User: The target is a bacterial ABM domain-containing protein: MIIVLATVESTTEDINNLHQAIVDMQTATIETEPGNISYTFTTEIANPSTMHIVEKWQSMDALKEHFTTPHMAAFQKAMAGYPPKSMDVKLYEVAQELPFPEM

The starting nanobody, numbered sequentially along its chain, is: QVQLVESGGGVVQTGDSLMLSCTVSGHISSINVMGWFRQTPRKQREFVAAIEWKGGSTIYGNSVKGRFTVSRDNAKNMVYLRMNSLKPEDTAVYFCAVSNRLLWLGKLDFLYDYWGQGTQVTVSS

In silico complex, binder last:
């Protein structure tokens, strides 16, 4: 399992302008990509100009295929119209999911 | 369709500086981002730095931030990596690569379509 954590510094105005493109990207990913486990755009409650994108993928191949989709191409075009101030993307290969410890 | 050749690698001492060069040829109009990556035999390939070809914006890997500088010369179709304050941990084969994606995706090695053959950098303690 692959986890993707992206942090995007933007503006509330640009995020509002991207709203429909974000919804379309999220919907298309979840509904059409069998290798996607979850795909969520969020904003920070205390700092709504910062987005966190949390993704879970069955494999690295599933994540690579995601970048070939028509909805990815459309989203990158929308993002180019409202470029972020910064973006950080980290990938993690999950070794194991740990149980919640008993107290 | 795009060819990349790295140069400037070598053996240096801890604390030294070194500059790597990458010459780009072929179908250059499709390039948006040039990146530097490094690899040791026992580790996964590590992102070093990337530069947006047209605008000159840059991003850096955490382990090299403040020590390394990426730059480009569009007239000569070259990209440079200036490496200062070198440490033994910087010993690796360094690769330049190119992508048509956005700069902020420049840390993701699987989005780079063309790669050089690499140049060895060895930092003695």
């Amino acid at each position: 399992m692959i986890i993707v954590l992206a942090t995007v510094e933007s503006t509330t105005e640009d995020i509002n302008n991207l709203h429909q493109a974000i919804v379309d990207m999220q919907t298309a990913t979840i509904e059409t990509e069998p290798g996607n486990i979850s795909y969520t755009f969020t904003t920070e409650i205390a700092n709504p100009s910062t987005m966190h994108i949390v993704e879970k993928w069955q494999s690295m191949d599933a994540l690579k295929e995601h970048f070939t989709t028509p909805h990815m191409a459309a989203f990158q075009k929308a993002m180019a119209g409202y470029p972020p101030k910064s973006m950080d993307v980290k990938l993690y290969e999950v070794a194991q999911e740990l149980p919640f410890p008993e107290m | 369709q795009v060819q990349l050749v790295e140069s400037g690698g070598g053996v240096v001492q801890t604390g030294d500086s070194l500059m790597l060069s990458c010459t780009v040829s072929g179908h250059i109009s499709s390039i948006n981002v040039m990146g530097w990556f490094r690899q040791t035999p026992r580790k996964q390939r590590e992102f070093v730095a990337a530069i947006e070809w047209k605008g000159g914006s840059t991003i850096y890997g955490n382990s090299v931030k403040g020590r390394f500088t990426v730059s480009r010369d569009n007239a000569k179709n070259m990209v440079y990596l200036r490496m200062n304050s070198l440490k033994p941990e910087d010993t690796a084969v360094y690769f330049c690569a190119v992508s048509n994606r956005l700069l902020w995706l420049g840390k993701l090695d699987f989005l780079y379509d063309y790669w050089g053959q690499g140049t060895q950098v060895t930092v003695s303690s």

Advisor: All structures and outcomes here are computed predictions of the binding interface, not measurements.

User: What does Lys107Met+Phe110Gln do to the nanobody?

Advisor: It is expected to reduce affinity. In CDR3, Lys107 forms a salt bridge with target Asp88, and Phe110 rests against target Leu63, Lys64 and Phe67. The candidate has no reliable pose, plausibly because it surrenders both the charge and the ring.

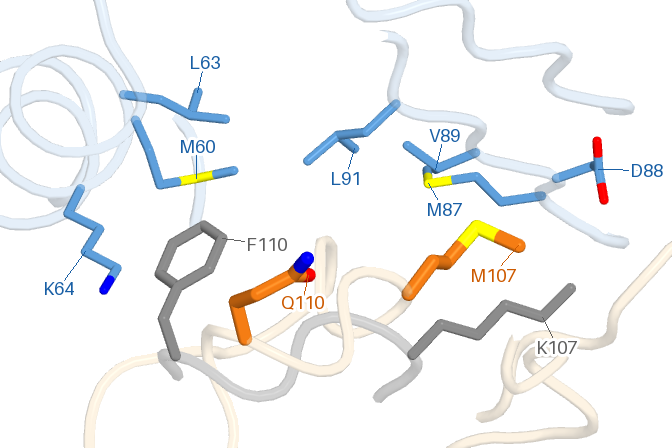
Phe110Gln and Lys107Met near target Leu63, Lys64 and Asp88, with old side chains gray, new ones orange and target residues blue. Here and below, any dashes link polar atoms that lie close in one sampled model; the text goes by what most predictions agree on, which may be fewer bonds.

User: And Arg101Leu+Phe110Tyr?

Advisor: Computed binding goes down, again without a dependable pose. Leucine cannot reproduce Arg101's hydrogen bond to the target's Phe67 backbone, and tyrosine brings a hydroxyl to a largely oily patch. Either could matter.

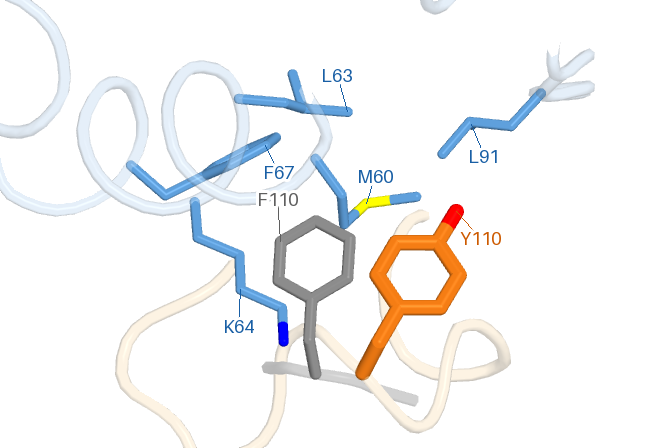
Phe110Tyr beside target Leu63, Lys64 and Phe67.

User: What about Trp104His+Phe110Asp+Leu111Thr?

Advisor: This candidate is less likely to bind, by the model. Trp104 touches target Met87, while Phe110 and Leu111 share target Phe67. All become smaller and more polar, which may explain why no convincing pose emerges.

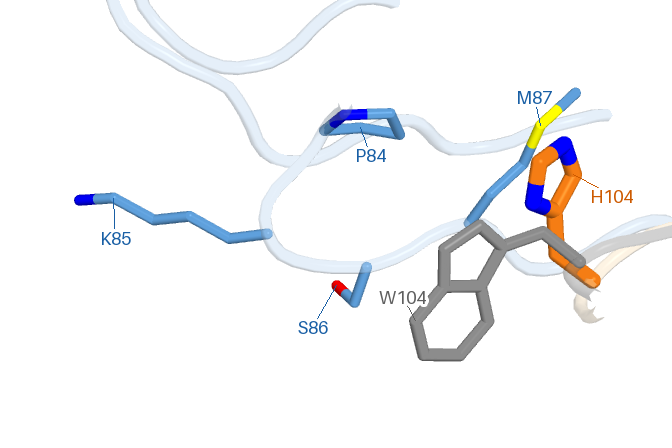
Trp104His near target Pro84 and Met87, with the candidate laid onto the incumbent's pose.

User: How does Arg101Tyr+Leu102Met+Leu111Phe fare?

Advisor: Predicted affinity falls. The mutations remove the arginine that bonds to target Phe67, alter a residue grazing target Gln76 and Met79, and enlarge another against Phe67. The pose is too uncertain to separate their effects.

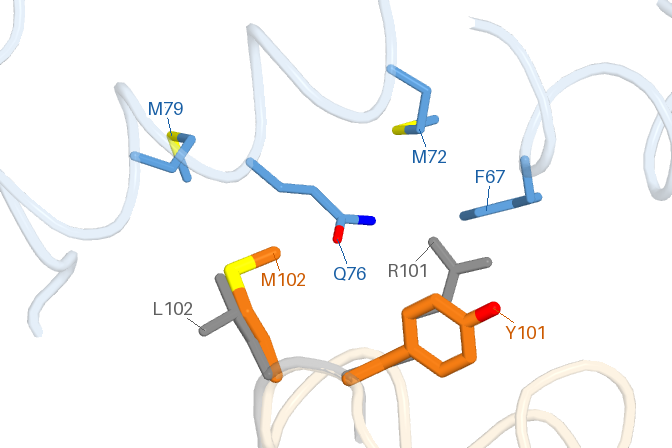
Arg101Tyr and Leu102Met near target Phe67, Gln76 and Met79, with the candidate laid onto the incumbent's pose.

User: What happens with Arg101His+Phe110Trp?

Advisor: It is expected to enhance affinity and becomes the incumbent. His101 trades arginine's backbone bond for packing against target Phe67 and a hydrogen bond to target Gln76, which the binder's Leu102 backbone now also engages. Trp110 keeps phenylalanine's partners and extends to target Met60 and Leu91. Both mutations plausibly help.

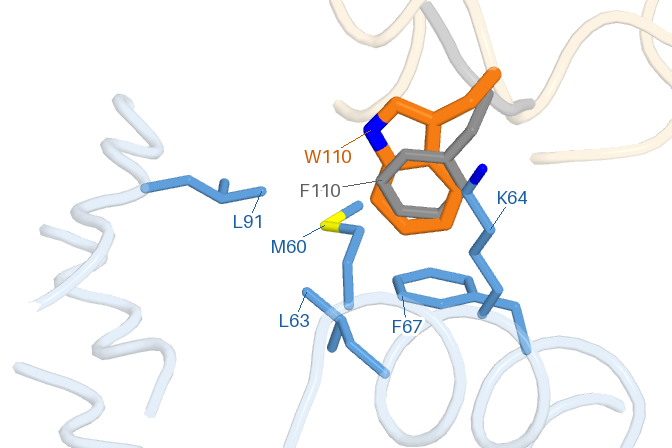
Phe110Trp among target Met60, Leu63, Lys64, Phe67 and Leu91.

User: Now Ser30Asp+His101Met+Trp110Phe?

Advisor: Computed binding drops. Met101 only brushes target Gln76, and the hydrogen bonds to it from binder positions 101 and 102 vanish. Phe110 lets go of target Leu63 and Leu91. Position 30, in CDR1, makes no lasting contact either way, so the CDR3 losses seem the likelier cause.

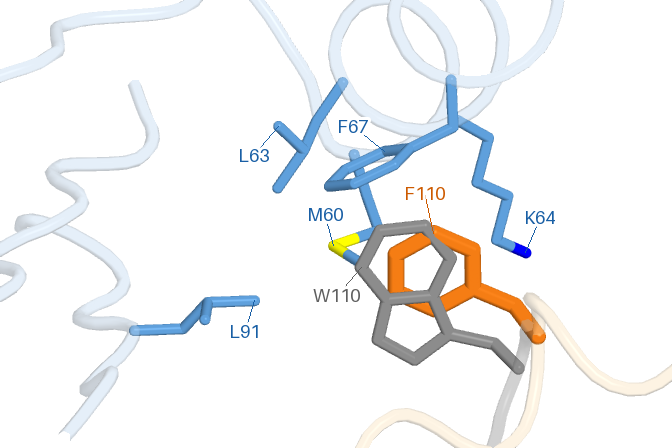
Trp110Phe near target Met60, Leu63, Phe67 and Leu91.

User: What about Leu102Phe+Leu105Ser+Leu111Tyr?

Advisor: It is much less likely to bind, by the model, and has no reliable pose. Leu102 sits against target Gln76, while Leu105 and Leu111 flank target Phe67. Making both flanking residues more polar may undermine that hydrophobic cluster.

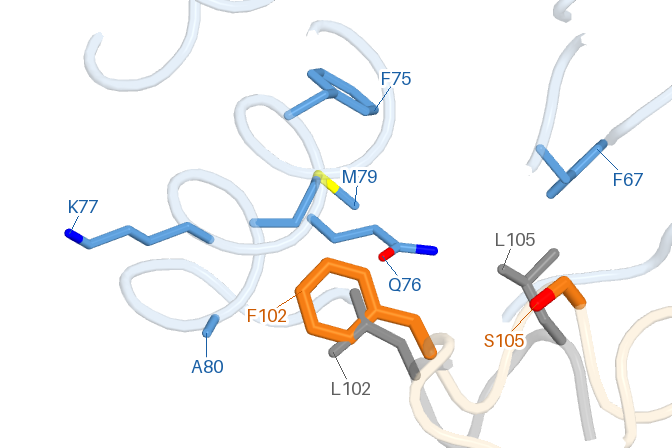
Leu102Phe and Leu105Ser near target Phe67, Gln76 and Met79.

User: And Leu102Phe+Trp110Phe?

Advisor: Predicted binding weakens. Phe102 reaches target Ala80 and still touches Gln76, but loses the backbone hydrogen bond there. The smaller ring at 110 no longer reaches target Leu91. The added contact apparently does not compensate.

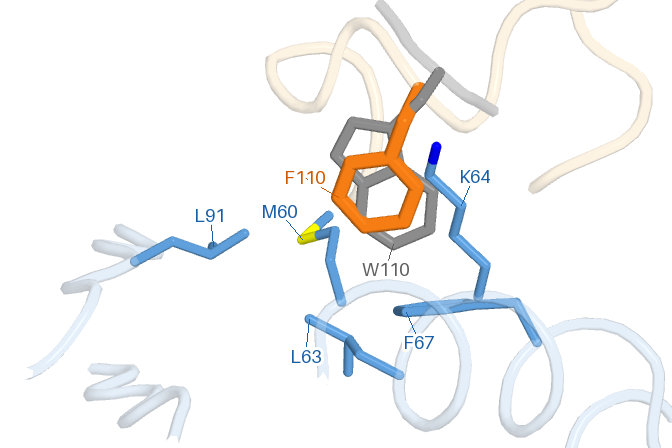
Trp110Phe beside target Leu63, Phe67 and Leu91.

User: How about Leu105Met+Leu108Ala?

Advisor: Computed binding goes down sharply, leaving no trustworthy pose. Leu105 leans on target Phe67, and Leu108 just grazes target Leu91. Methionine may fit less snugly and alanine may leave a gap, but the contacts do not explain so large a drop.

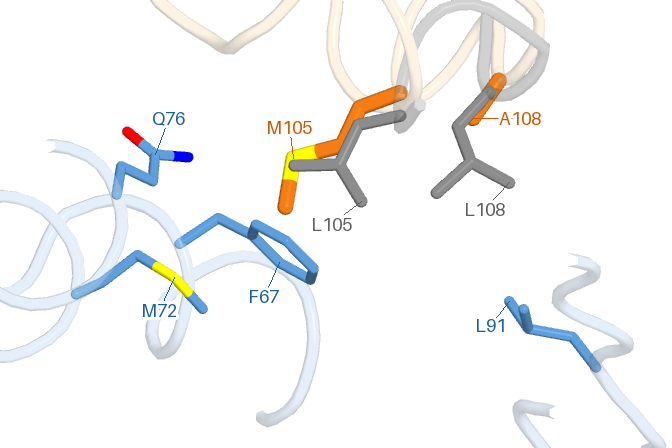
Leu105Met and Leu108Ala near target Phe67 and Leu91.

User: What does Ser57Arg+Leu108Phe do?

Advisor: It is expected to enhance affinity greatly and takes over as incumbent. Phe108 turns a glancing contact into packing against target Val89 and Leu91, hydrophobic strand residues that suit a broad ring. In CDR2, position 57 goes from no steady contact to skimming target Pro83 and Pro84. Binder Leu102 gains target Met79 as Trp104 loses it, and Trp110 releases target Leu63. Phe108 looks the likelier contributor, though it is not tested alone.

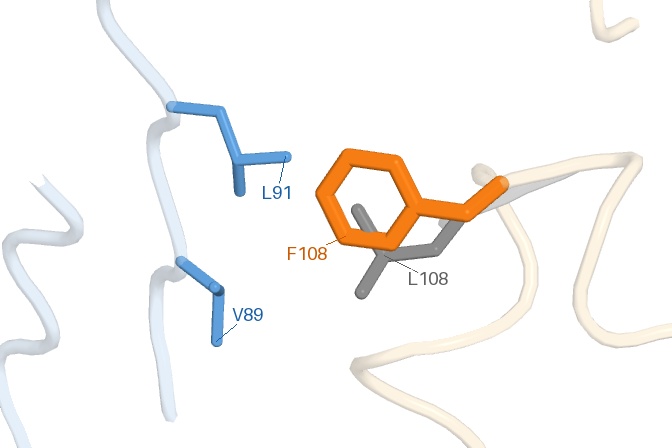
Leu108Phe beside target Val89 and Leu91.

User: And Leu102Ile+Gly106Ala?

Advisor: Computed binding is essentially unchanged, so the incumbent stays. Ile102 keeps the backbone bond and packing with target Gln76 while exchanging target Met79 for Met87, perhaps an even trade. Position 106 remains without steady contact, and Trp110 regains target Leu63.

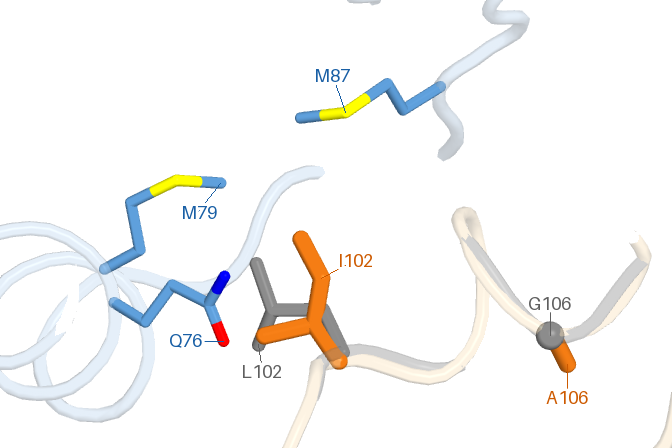
Leu102Ile and Gly106Ala near target Gln76, Met79 and Met87.

User: What about His101Phe+Leu105Phe+Leu111Val?

Advisor: It is expected to reduce affinity substantially. Phe101 adds contact with target Met72, but its ring cannot hydrogen-bond to target Gln76. Phe105 loses target Val89, while both it and Val111 still touch target Phe67. Extra aromatic bulk seems a poor substitute for specific fit.

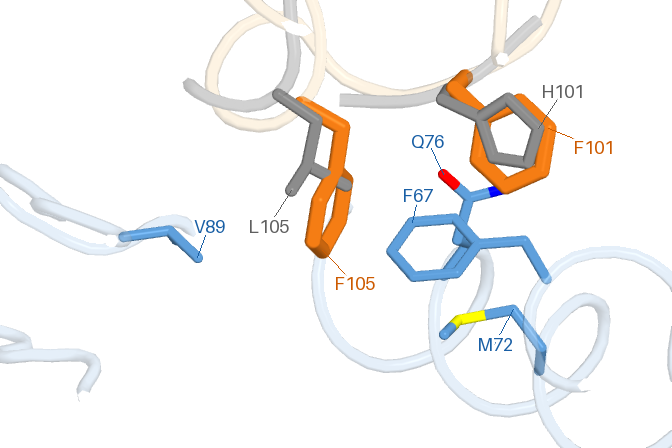
His101Phe and Leu105Phe near target Phe67, Met72, Gln76 and Val89.

User: How does Asn100Leu+Trp104Val fare?

Advisor: It is far less likely to bind, by the model. Trp104 spans target Pro84, Ser86 and Met87, whereas valine reaches only Met87. Position 100 hardly meets target Gln76 before or after, so losing the broad ring is the more evident explanation.

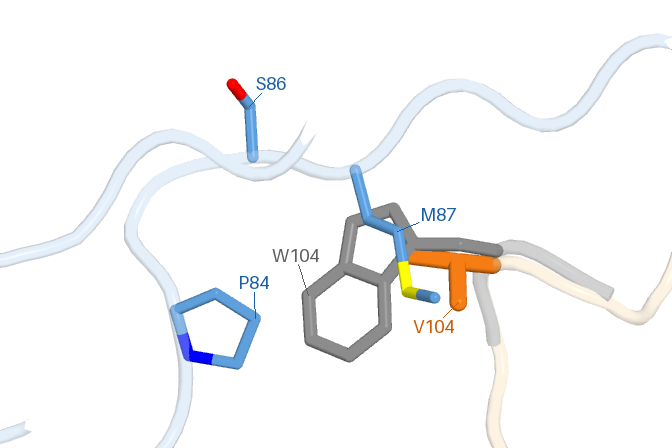
Trp104Val near target Pro84, Ser86 and Met87.

User: And Met34Leu+Asn100Pro+Leu102Met?

Advisor: Computed binding goes up, making this the incumbent. Flexible Met102 keeps the backbone bond and packing with target Gln76 and touches target Met79 and Met87 together. Trp110 recovers target Leu63. Pro100, like asparagine, only grazes Gln76 but might stiffen the loop, while position 34 in CDR1 has no steady contact either way. The credit cannot be divided.

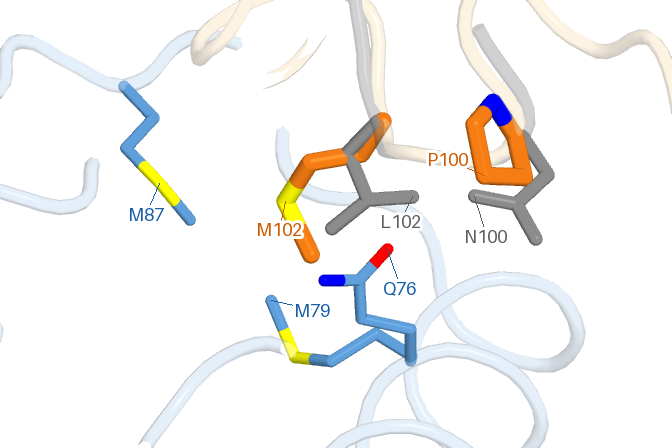
Leu102Met and Asn100Pro near target Gln76, Met79 and Met87.

User: What happens with His101Gly+Trp110Phe?

Advisor: Predicted affinity falls steeply. Glycine gives up histidine's packing and hydrogen bond, and Met102's backbone bond to target Gln76 disappears too. Phe110 picks up target Leu91 but loses Met60 and Leu63. The loop probably loosens at both positions.

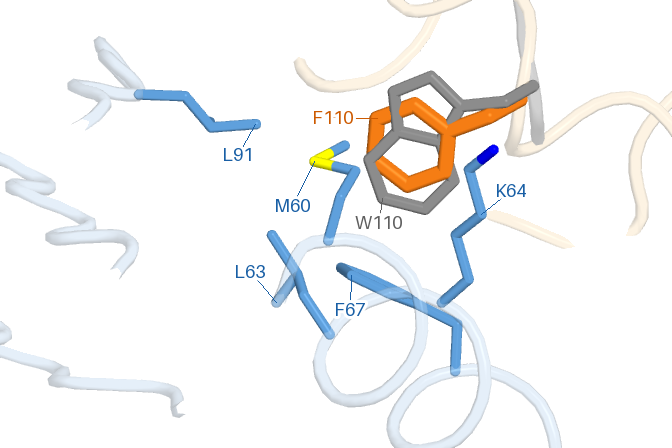
Trp110Phe among target Met60, Leu63, Phe67 and Leu91.

User: And Ile28Thr+Lys54Arg?

Advisor: Computed binding holds about level, and the incumbent remains. These CDR1 and CDR2 positions make no steady target contact before or after. His101 loses its packing against target Gln76, with little apparent cost.

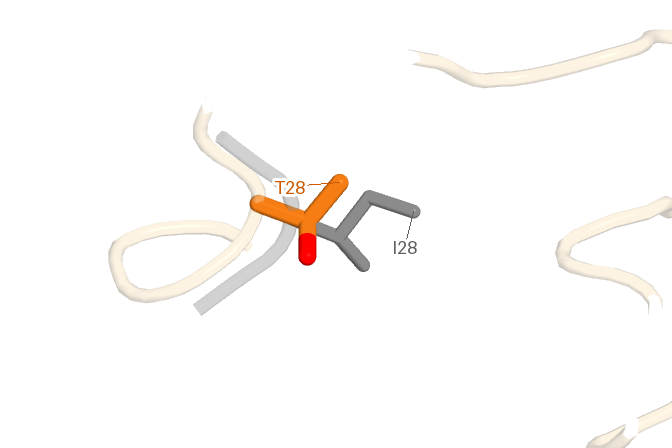
Ile28Thr, with no target residue close enough to be drawn.

User: Which design comes out best, and what does this target want?

Advisor: The best carries Met34Leu+Ser57Arg+Asn100Pro+Arg101His+Leu102Met+Leu108Phe+Phe110Trp and is predicted to bind far better than the start, with a confidently modelled interface: QVQLVESGGGVVQTGDSLMLSCTVSGHISSINVLGWFRQTPRKQREFVAAIEWKGGRTIYGNSVKGRFTVSRDNAKNMVYLRMNSLKPEDTAVYFCAVSPHMLWLGKFDWLYDYWGQGTQVTVSS

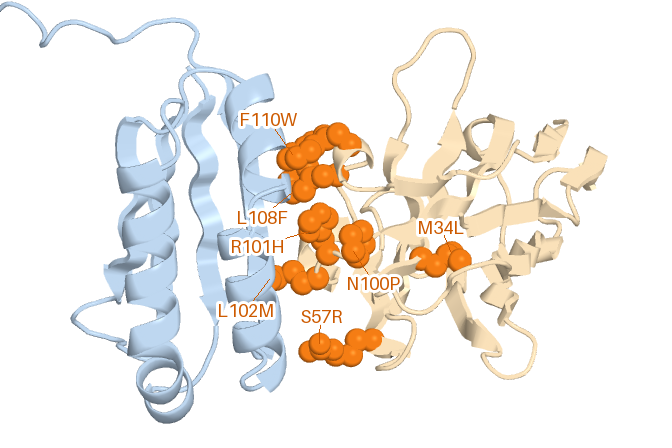
The final complex, with the target pale blue, the binder pale orange and side chains that differ from the start as orange spheres.

The predictions favor a largely hydrophobic CDR3 with well-placed polar contacts. On the target's helices, they favor tryptophan at binder position 110 across Met60, Leu63, Lys64 and Phe67, with leucines at 105 and 111 also against Phe67. Histidine at 101 both packs there and hydrogen-bonds to target Gln76. Methionine at 102 bonds to Gln76 through its backbone while its side chain spans target Met79 and Met87.

Along the target's strand and adjoining loop, they favor broad rings: Trp104 over Pro84, Ser86 and Met87, and Phe108 against Val89 and Leu91. Binder Lys107 supplies a positive charge for target Asp88 and a hydrogen bond to the Val89 backbone.

They disfavor shrinking the aromatic residues, making the cluster around target Phe67 more polar, and losing the hydrogen bonds to Gln76. Because every candidate combines mutations, these single-position preferences remain inferences.